Nanobody variants against a bacterial EthD domain-containing protein

Target, an EthD domain-containing protein from bacteria: MDVRDFVDYYENKHVPFICSLAPVPAVYKRSYLKRGDALNMEDAAIGFDVVTETVFPDRAALQAWLGKIFAPGTRERVFADEEKFLDRSRYWAYVVEERVTSESCR

Starting nanobody: QLQLVESGGGLVQAGGSMRLSCAASGSIINYYVGWHRQAPGKQRELVAAILGEFPSYLDSVKGRFTISRDNTKNTVYLQMNSLKVEDTAVYYCARSLGYRMRFDYWGQGTQVTVSS

Predicted complex (target, then binder):
Amino acid sequence: MDVRDFVDYYENKHVPFICSLAPVPAVYKRSYLKRGDALNMEDAAIGFDVVTETVFPDRAALQAWLGKIFAPGTRERVFADEEKFLDRSRYWAYVVEERVTSESCR
Amino acid sequence: QLQLVESGGGLVQAGGSMRLSCAASGSIINYYVGWHRQAPGKQRELVAAILGEFPSYLDSVKGRFTISRDNTKNTVYLQMNSLKVEDTAVYYCARSLGYRMRFDYWGQGTQVTVSS
Repeated sequence: MDVRDFVDYYENKHVPFICSLAPVPAVYKRSYLKRGDALNMEDAAIGFDVVTETVFPDRAALQAWLGKIFAPGTRERVFADEEKFLDRSRYWAYVVEERVTSESCR
Repeated sequence: QLQLVESGGGLVQAGGSMRLSCAASGSIINYYVGWHRQAPGKQRELVAAILGEFPSYLDSVKGRFTISRDNTKNTVYLQMNSLKVEDTAVYYCARSLGYRMRFDYWGQGTQVTVSS
């Protein structure tokens, strides 16, 4: 699957499908790599094309969302949809703790 | 090494009730824990799962099965009511590794047989 077909499926098929299963998280965004950009520090070994971020107010909200997305029956539909455009051998997922510099840092 | 031990299975008449227990040798708090079942000749299917305080169910058991957890005992329960012959299966307790809901620790299973 080329990158244009990958982005098209993710945005126009997968995201609407996920949003049909559970309320949209406060943040649900995809950041696609702009390969070849003059400002990049390119590394040909980087094997992913997108970073997907979901943001929740707390752990309970994350757990509720995951429970709806991966509920029995629904879980199998999500995995089937992912197989249409994702290489499951080349993706990773982390819970992270975010630190943001305040505008008052001046 | 996490161990999961299922109990509570057996023979029950259609329309009856049964409660399965899954005792864990280690913490299952914050993990996705699910009950799967496998009938002869069929693929294993997830029927109920719990993550934190949020249970979820396969449509065919919704309203009849209830999953719950006792964190002080590291135990997950499956209350099965209004049992049907098609609920006959070996029931497996499983715990996920990671939030992608892949089950990586499995019990040995307990047989549930529903007779008409």

All structures and all gains or losses in binding are computed predictions, and none has been checked by experiment.

Q: In round 1, would the S56Y, R100Q variant be preferred over the reference, for now the starting nanobody, for engaging the target?

A: No, the reference is predicted to bind far better. Its S56 rests against target A71, while its R100 forms a salt bridge with target E82 and both touches and hydrogen-bonds to Y91, despite the nearby positive charge of target R88. The variant cannot be placed reliably on the target. Tyrosine may crowd position 56, and glutamine cannot form a salt bridge, but the two effects are not separated.

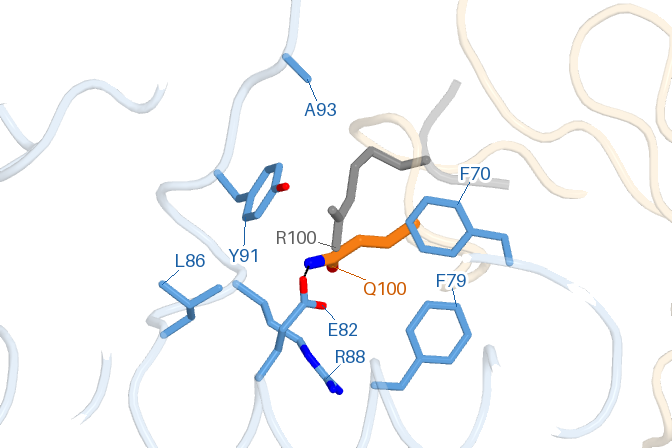
R100Q near target E82, R88 and Y91, with the old side chain in gray, the new one in orange and target residues in blue. Throughout, dashed lines are the polar contacts of just the one model drawn; the text counts only contacts that most of the models share.

Q: Following F54V and L58I in round 2, how does the binder compare with the reference?

A: It is predicted to bind far worse. In the reference, F54 covers A60, Q63 and A64 of the target, and L58 meets target P72. Both replacements branch close to the backbone and may fit differently, but the variant has no dependable binding geometry to show which matters.

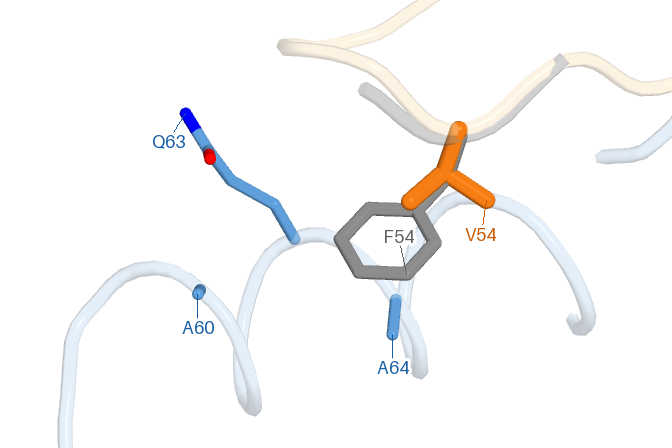
F54V beside target A60, Q63 and A64.

Q: For round 3, is the M101L, R102L variant better, worse or a tie?

A: Worse, by a wide predicted margin. Binder M101 lies against target L66 and F70 and makes a backbone hydrogen bond to R75, which binder R102 only grazes. No convincing complex emerges for the variant. Leucine may lack methionine's flexible reach, although the lost charge at 102 could also contribute.

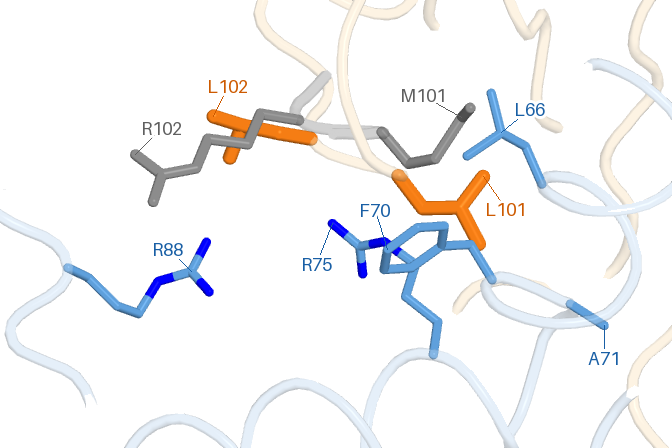
M101L and R102L with target L66, F70, R75 and R88.

Q: How is binding affected by S56R in round 4?

A: Very negatively, according to the prediction. The binder's small serine sits against target A71, and with arginine there the nanobody has no well-defined position. This mutation comes alone, so the loss belongs to position 56, where a long, charged side chain probably lacks room.

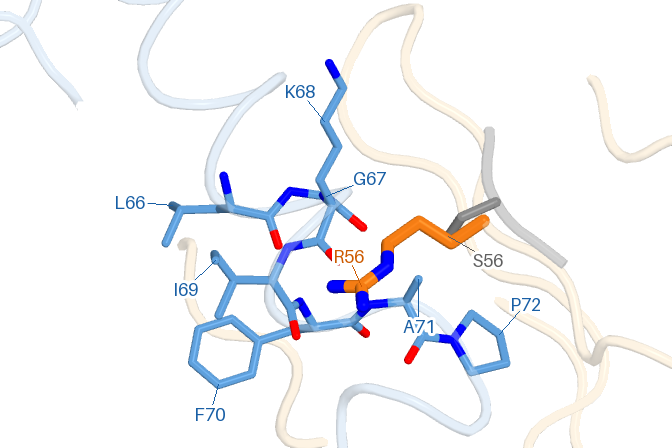
S56R beside the target stretch from L66 to P72.

Q: How would you describe the impact of Y57A and R100I in round 5?

A: Strongly negative, in the prediction. Binder Y57 only brushes target P72, whereas R100 has polar links to target E82 and Y91 that isoleucine cannot make. Removing the tyrosine ring might also unsettle the binder's CDR2 loop. Without a reliable model of the complex, either explanation remains possible.

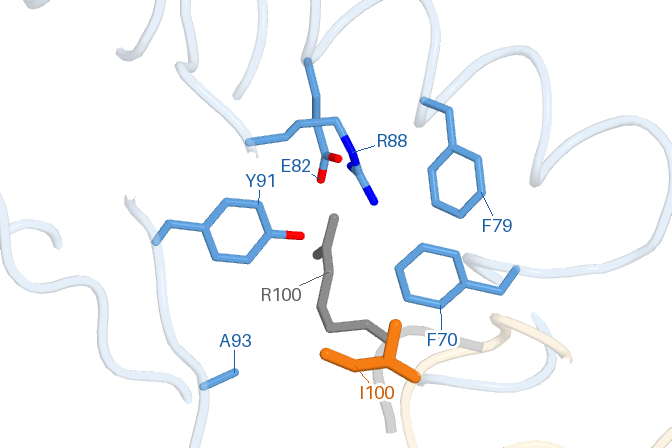
R100I near target E82, R88, Y91 and A93.

Q: In round 6, would the R100L, M101K variant be preferred over the reference?

A: No, the reference is expected to bind much better. Leucine gives up the salt bridge to target E82, and lysine brings a charge to where methionine met the nonpolar target residues L66 and F70. Burying that charge could be costly, though the variant's placement is too uncertain to confirm it.

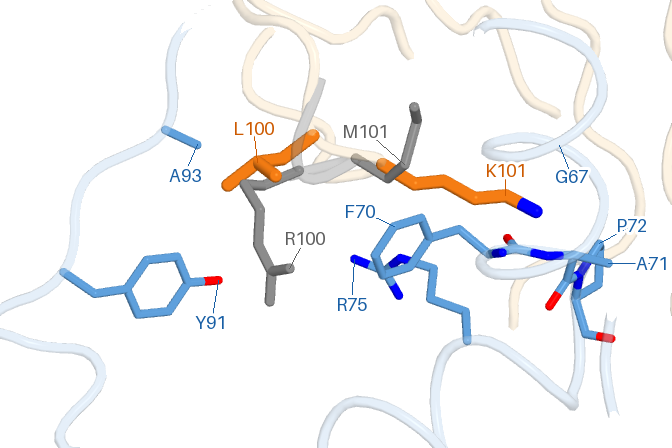
R100L and M101K with target F70, R75, Y91 and A93.

Q: Following M101I in round 7, how does the binder compare with the reference?

A: Its predicted binding is far worse. Methionine reaches target L66 and F70, while the isoleucine variant finds no clear seat. Both side chains are hydrophobic, so shape is the likely issue: a shorter, branched residue may not follow the path of a slender, flexible one.

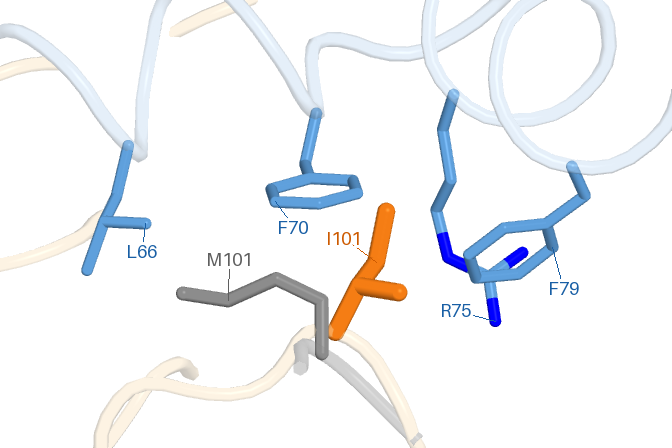
M101I among target L66, F70, R75 and F79.

Q: For round 8, is the F54N variant better, worse or a tie?

A: Better in predicted binding, and it becomes the reference. Phenylalanine spans target A60, Q63 and A64, whereas asparagine keeps only A64, and binder Y99 also loses touch with target A93. These contacts do not explain the gain. One possibility is that a smaller, polar residue suits the shape or exposure of this part of CDR2.

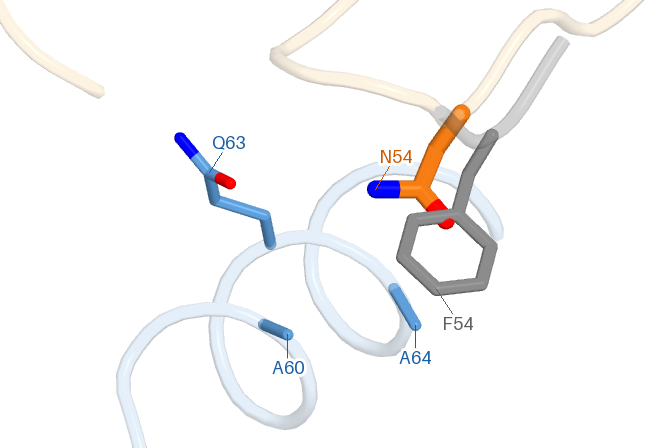
F54N beside target A60, Q63 and A64.

Q: How is binding affected by N54I and M101W in round 9?

A: Negatively, with a large predicted loss. Binder position 54 trades target A64 for Q63. In the new reference, M101 shows just its backbone hydrogen bond to target R75; tryptophan keeps that bond and adds contact with target L66, F70 and F79. More contact is therefore no guarantee of a better design. The bulky ring may strain the fit, or losing asparagine may be the cost.

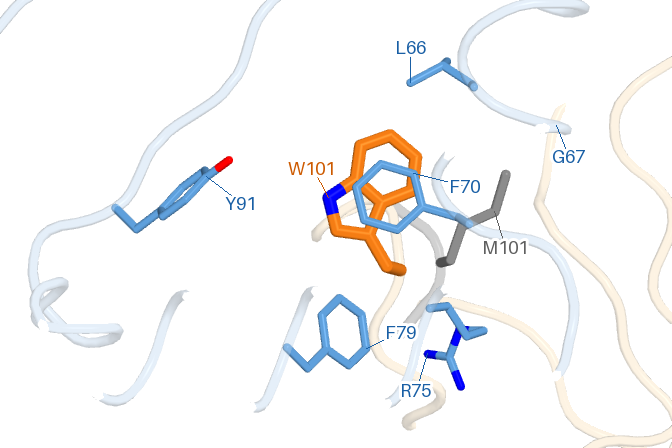
M101W among target L66, F70, R75 and F79.

Q: How would you describe the impact of N54L and L97N in round 10?

A: Sharply negative, as modelled. Binder N54 touches target A64, L97 has no lasting contact with the target, and the variant yields no trustworthy complex. Leucine may suit position 54 poorly, or L97 may help support the CDR3 loop from within.

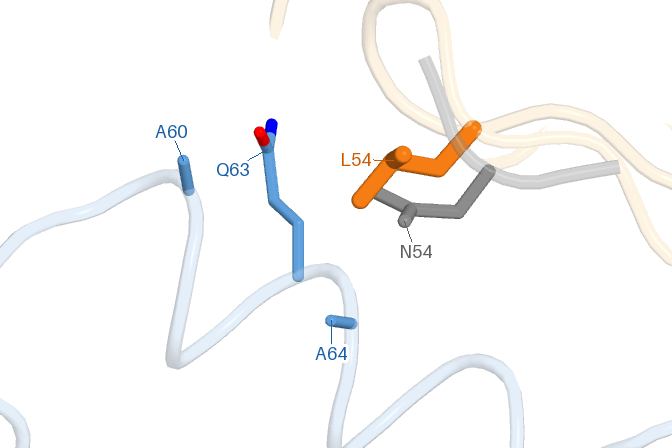
N54L beside target A60, Q63 and A64.

Q: In round 11, would the S56V, R102Y variant be preferred over the reference?

A: No, the prediction strongly favors the reference. There, S56 meets target A71, and R102 leans on target F79 close to the like charge of R88. Tyrosine would remove that repulsion, yet the variant has no settled placement. The rigid ring or valine's extra bulk may outweigh any relief.

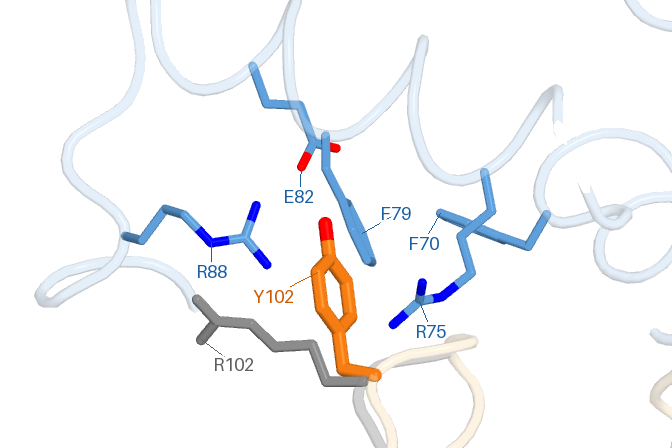
R102Y near target R75, F79, E82 and R88.

Q: Following R100L in round 12, how does the binder compare with the reference?

A: It is predicted to bind comparably, so the reference keeps R100. In this background, arginine touches target Y91 without its earlier salt bridge. Leucine contacts target A93 instead, and binder Y99 regains A93 too, apparently an even trade. This casts suspicion on M101K in round 6, although that round had a different reference.

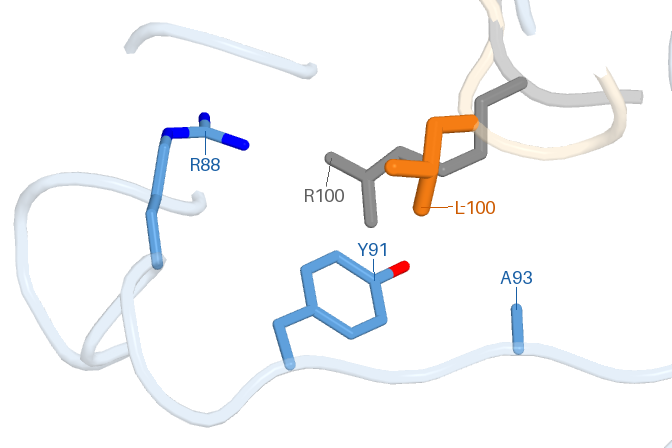
R100L near target R88, Y91 and A93.

Q: For round 13, is the N54L, Y99L variant better, worse or a tie?

A: Worse, and the computed gap is large. The reference sets N54 against target A64 and Y99 against target L66, while the variant's contacts cannot be assigned with confidence. Losing the aromatic ring may matter, but N54L also appears in round 10 and could be responsible both times.

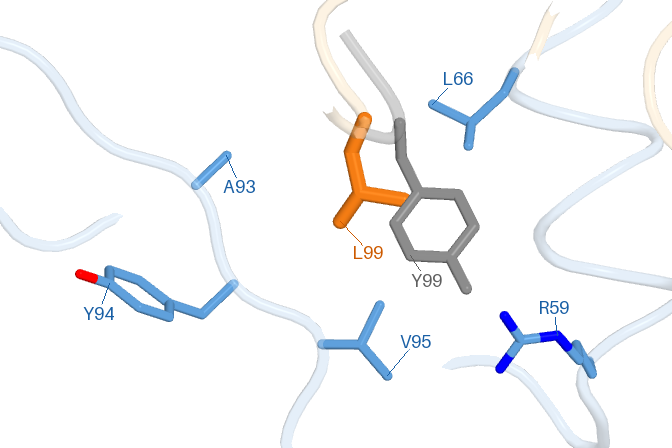
Y99L near target R59, L66, A93 and V95.

Q: How is binding affected by Y99K and M101L in round 14?

A: Negatively, with a steep predicted drop. Lysine replaces a ring lying on target L66 with a charged chain, and leucine alters the residue whose backbone bonds to target R75. Either could disturb CDR3 against this largely nonpolar patch, and no reliable complex is available to distinguish them.

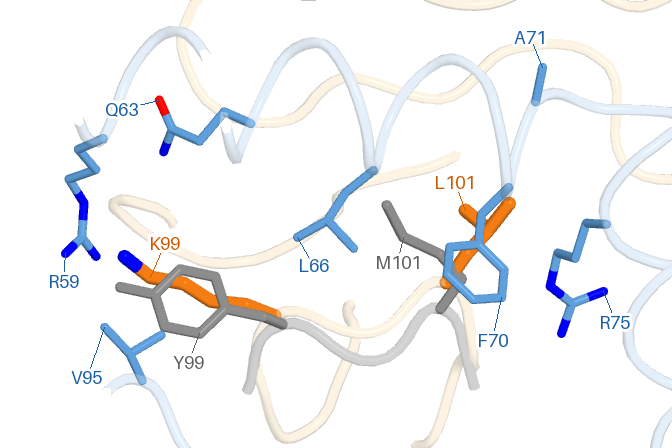
Y99K and M101L with target Q63, L66, F70 and R75.

Q: How would you describe the impact of G52H and R102Y in round 15?

A: It is expected to be strongly negative. Binder G52 just skims target Q63, R102 contacts target F79, and the variant's position is unresolved. Histidine may need space or backbone freedom that only glycine enjoys here. R102Y, as in round 11, cannot be judged apart from its partner.

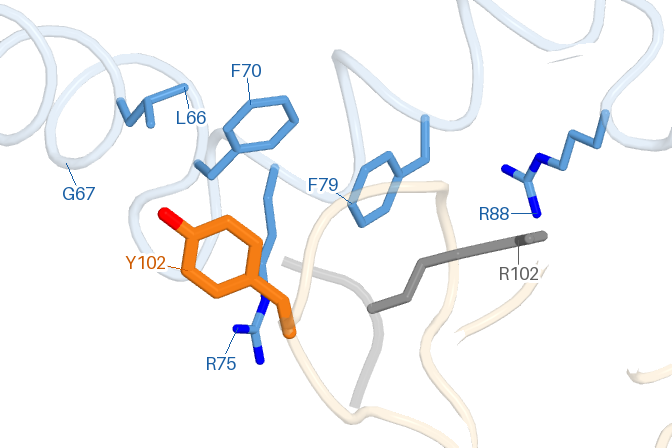
R102Y near target F70, R75, F79 and R88.

Q: In round 16, would the N54V, L58D variant be preferred over the reference?

A: No, the reference has far better predicted binding. Valine replaces the polar residue beside target A64, and aspartate replaces the leucine against target P72. A carboxylate is usually a poor partner for a proline ring, but with no credible bound arrangement, the loss cannot be pinned on either mutation.

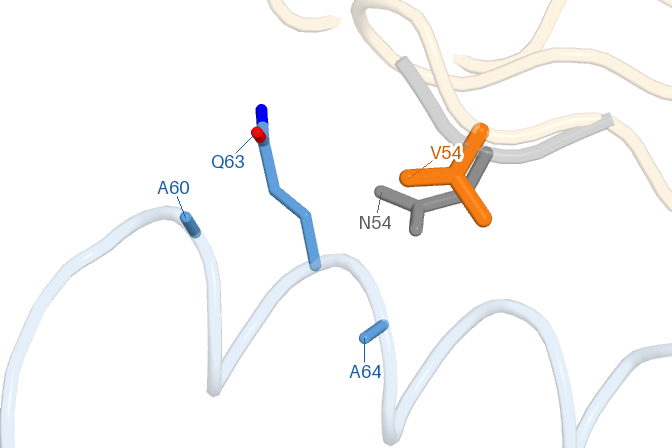
N54V beside target A60, Q63 and A64.

Q: Following L58D and G98I in round 17, how does the binder compare with the reference?

A: It is predicted to bind better, and both mutations enter the reference. Binder G98 has no consistent target contact, whereas isoleucine nestles against target L66 and F70. Aspartate at 58 retains only a glancing touch on target P72. Elsewhere, binder N30 gains a hydrogen bond to target R59, and binder Y99 picks up target Y91 and A93 as R100 leaves Y91. The added hydrophobic contact at 98 is the plausible source of the gain, though it is not tested alone. L58D is evidently tolerable here, which points toward N54V in round 16.

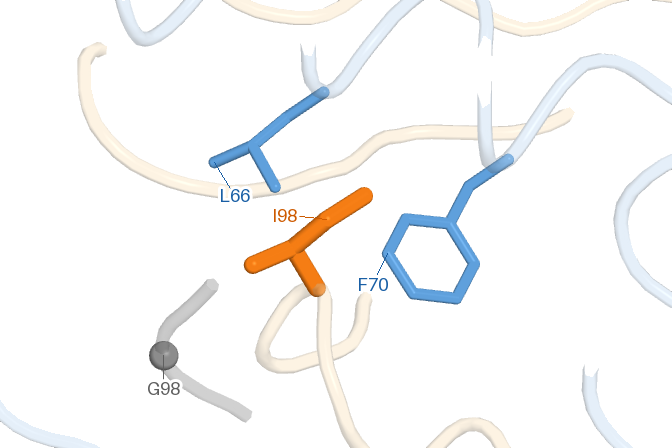
G98I with target L66 and F70.

Q: For round 18, is the S56M variant better, worse or a tie?

A: Worse by far in predicted binding. Serine fits against target A71, and methionine leaves the nanobody without a definite placement. Since neutral methionine fares badly just as charged arginine does, size looks like the shared problem, consistent with the paired tyrosine and valine variants.

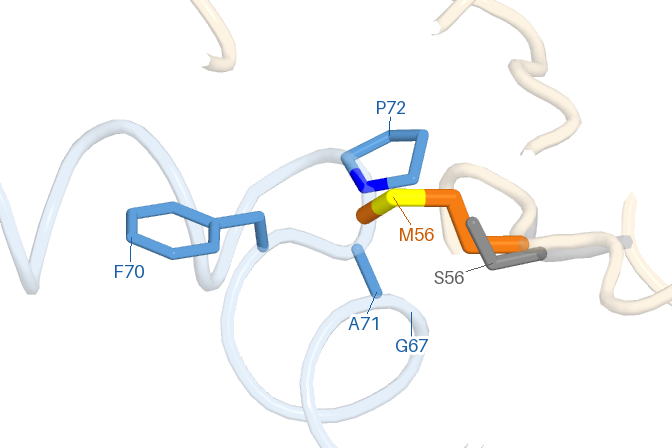
S56M beside target G67, F70, A71 and P72.

Q: How is binding affected by N30D and D58L in round 19?

A: Positively, in the prediction, and both mutations are kept. Aspartate at binder position 30 turns a hydrogen bond with target R59 into a salt bridge and adds a hydrogen bond to target Q63. Leucine at 58 restores close contact with target P72. Both changes make chemical sense, and their shares of the gain are unknown.

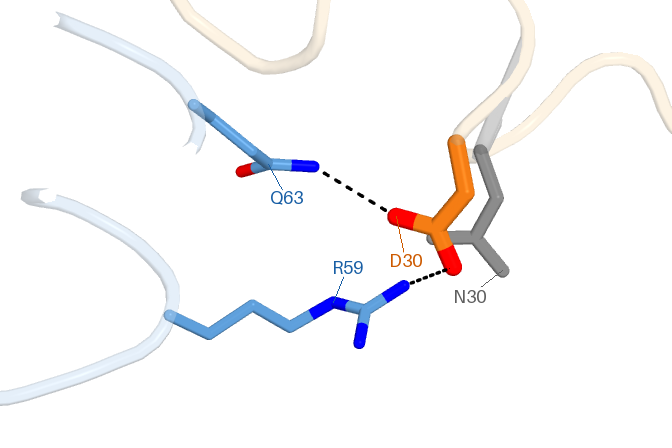
N30D with target R59 and Q63.

The best design of the series carries N30D, F54N and G98I and is predicted to bind far better than the start: QLQLVESGGGLVQAGGSMRLSCAASGSIIDYYVGWHRQAPGKQRELVAAILGENPSYLDSVKGRFTISRDNTKNTVYLQMNSLKVEDTAVYYCARSLIYRMRFDYWGQGTQVTVSS

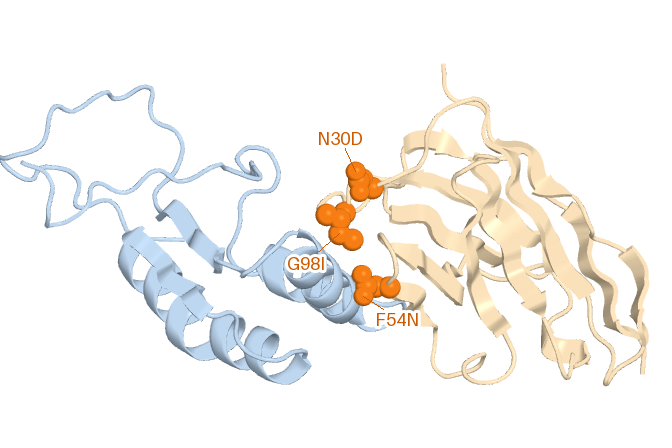
The whole final complex, with the target in pale blue, the binder in pale orange and the side chains that differ from the start as orange spheres.

The predictions favor a binder that covers the target's helical L66 and F70 with hydrophobic side chains, here I98 and Y99, helped at L66 by L51. Flexible methionine is preferred at binder position 101, where it reaches target F79 and R88 in the best design. Target R75 takes hydrogen bonds from the binder backbone at 100 and 101 and touches the rings of F103 and Y32, while Y32 also bonds to the backbone of target F70. The side chain at 100 seems less critical, as leucine ties with arginine in one background.

Around that core, the favored design has aspartate at 30 facing target R59, asparagine at 54 beside A64, serine at 56 against A71, and nonpolar L46, A49 and L58 around target P72. The clearest things to avoid are bulk at 56 and isoleucine at 101. Hydrophobic residues at 54, other replacements at 101 and loss of the ring at 99 also look unfavorable, though that evidence comes mostly from paired mutations.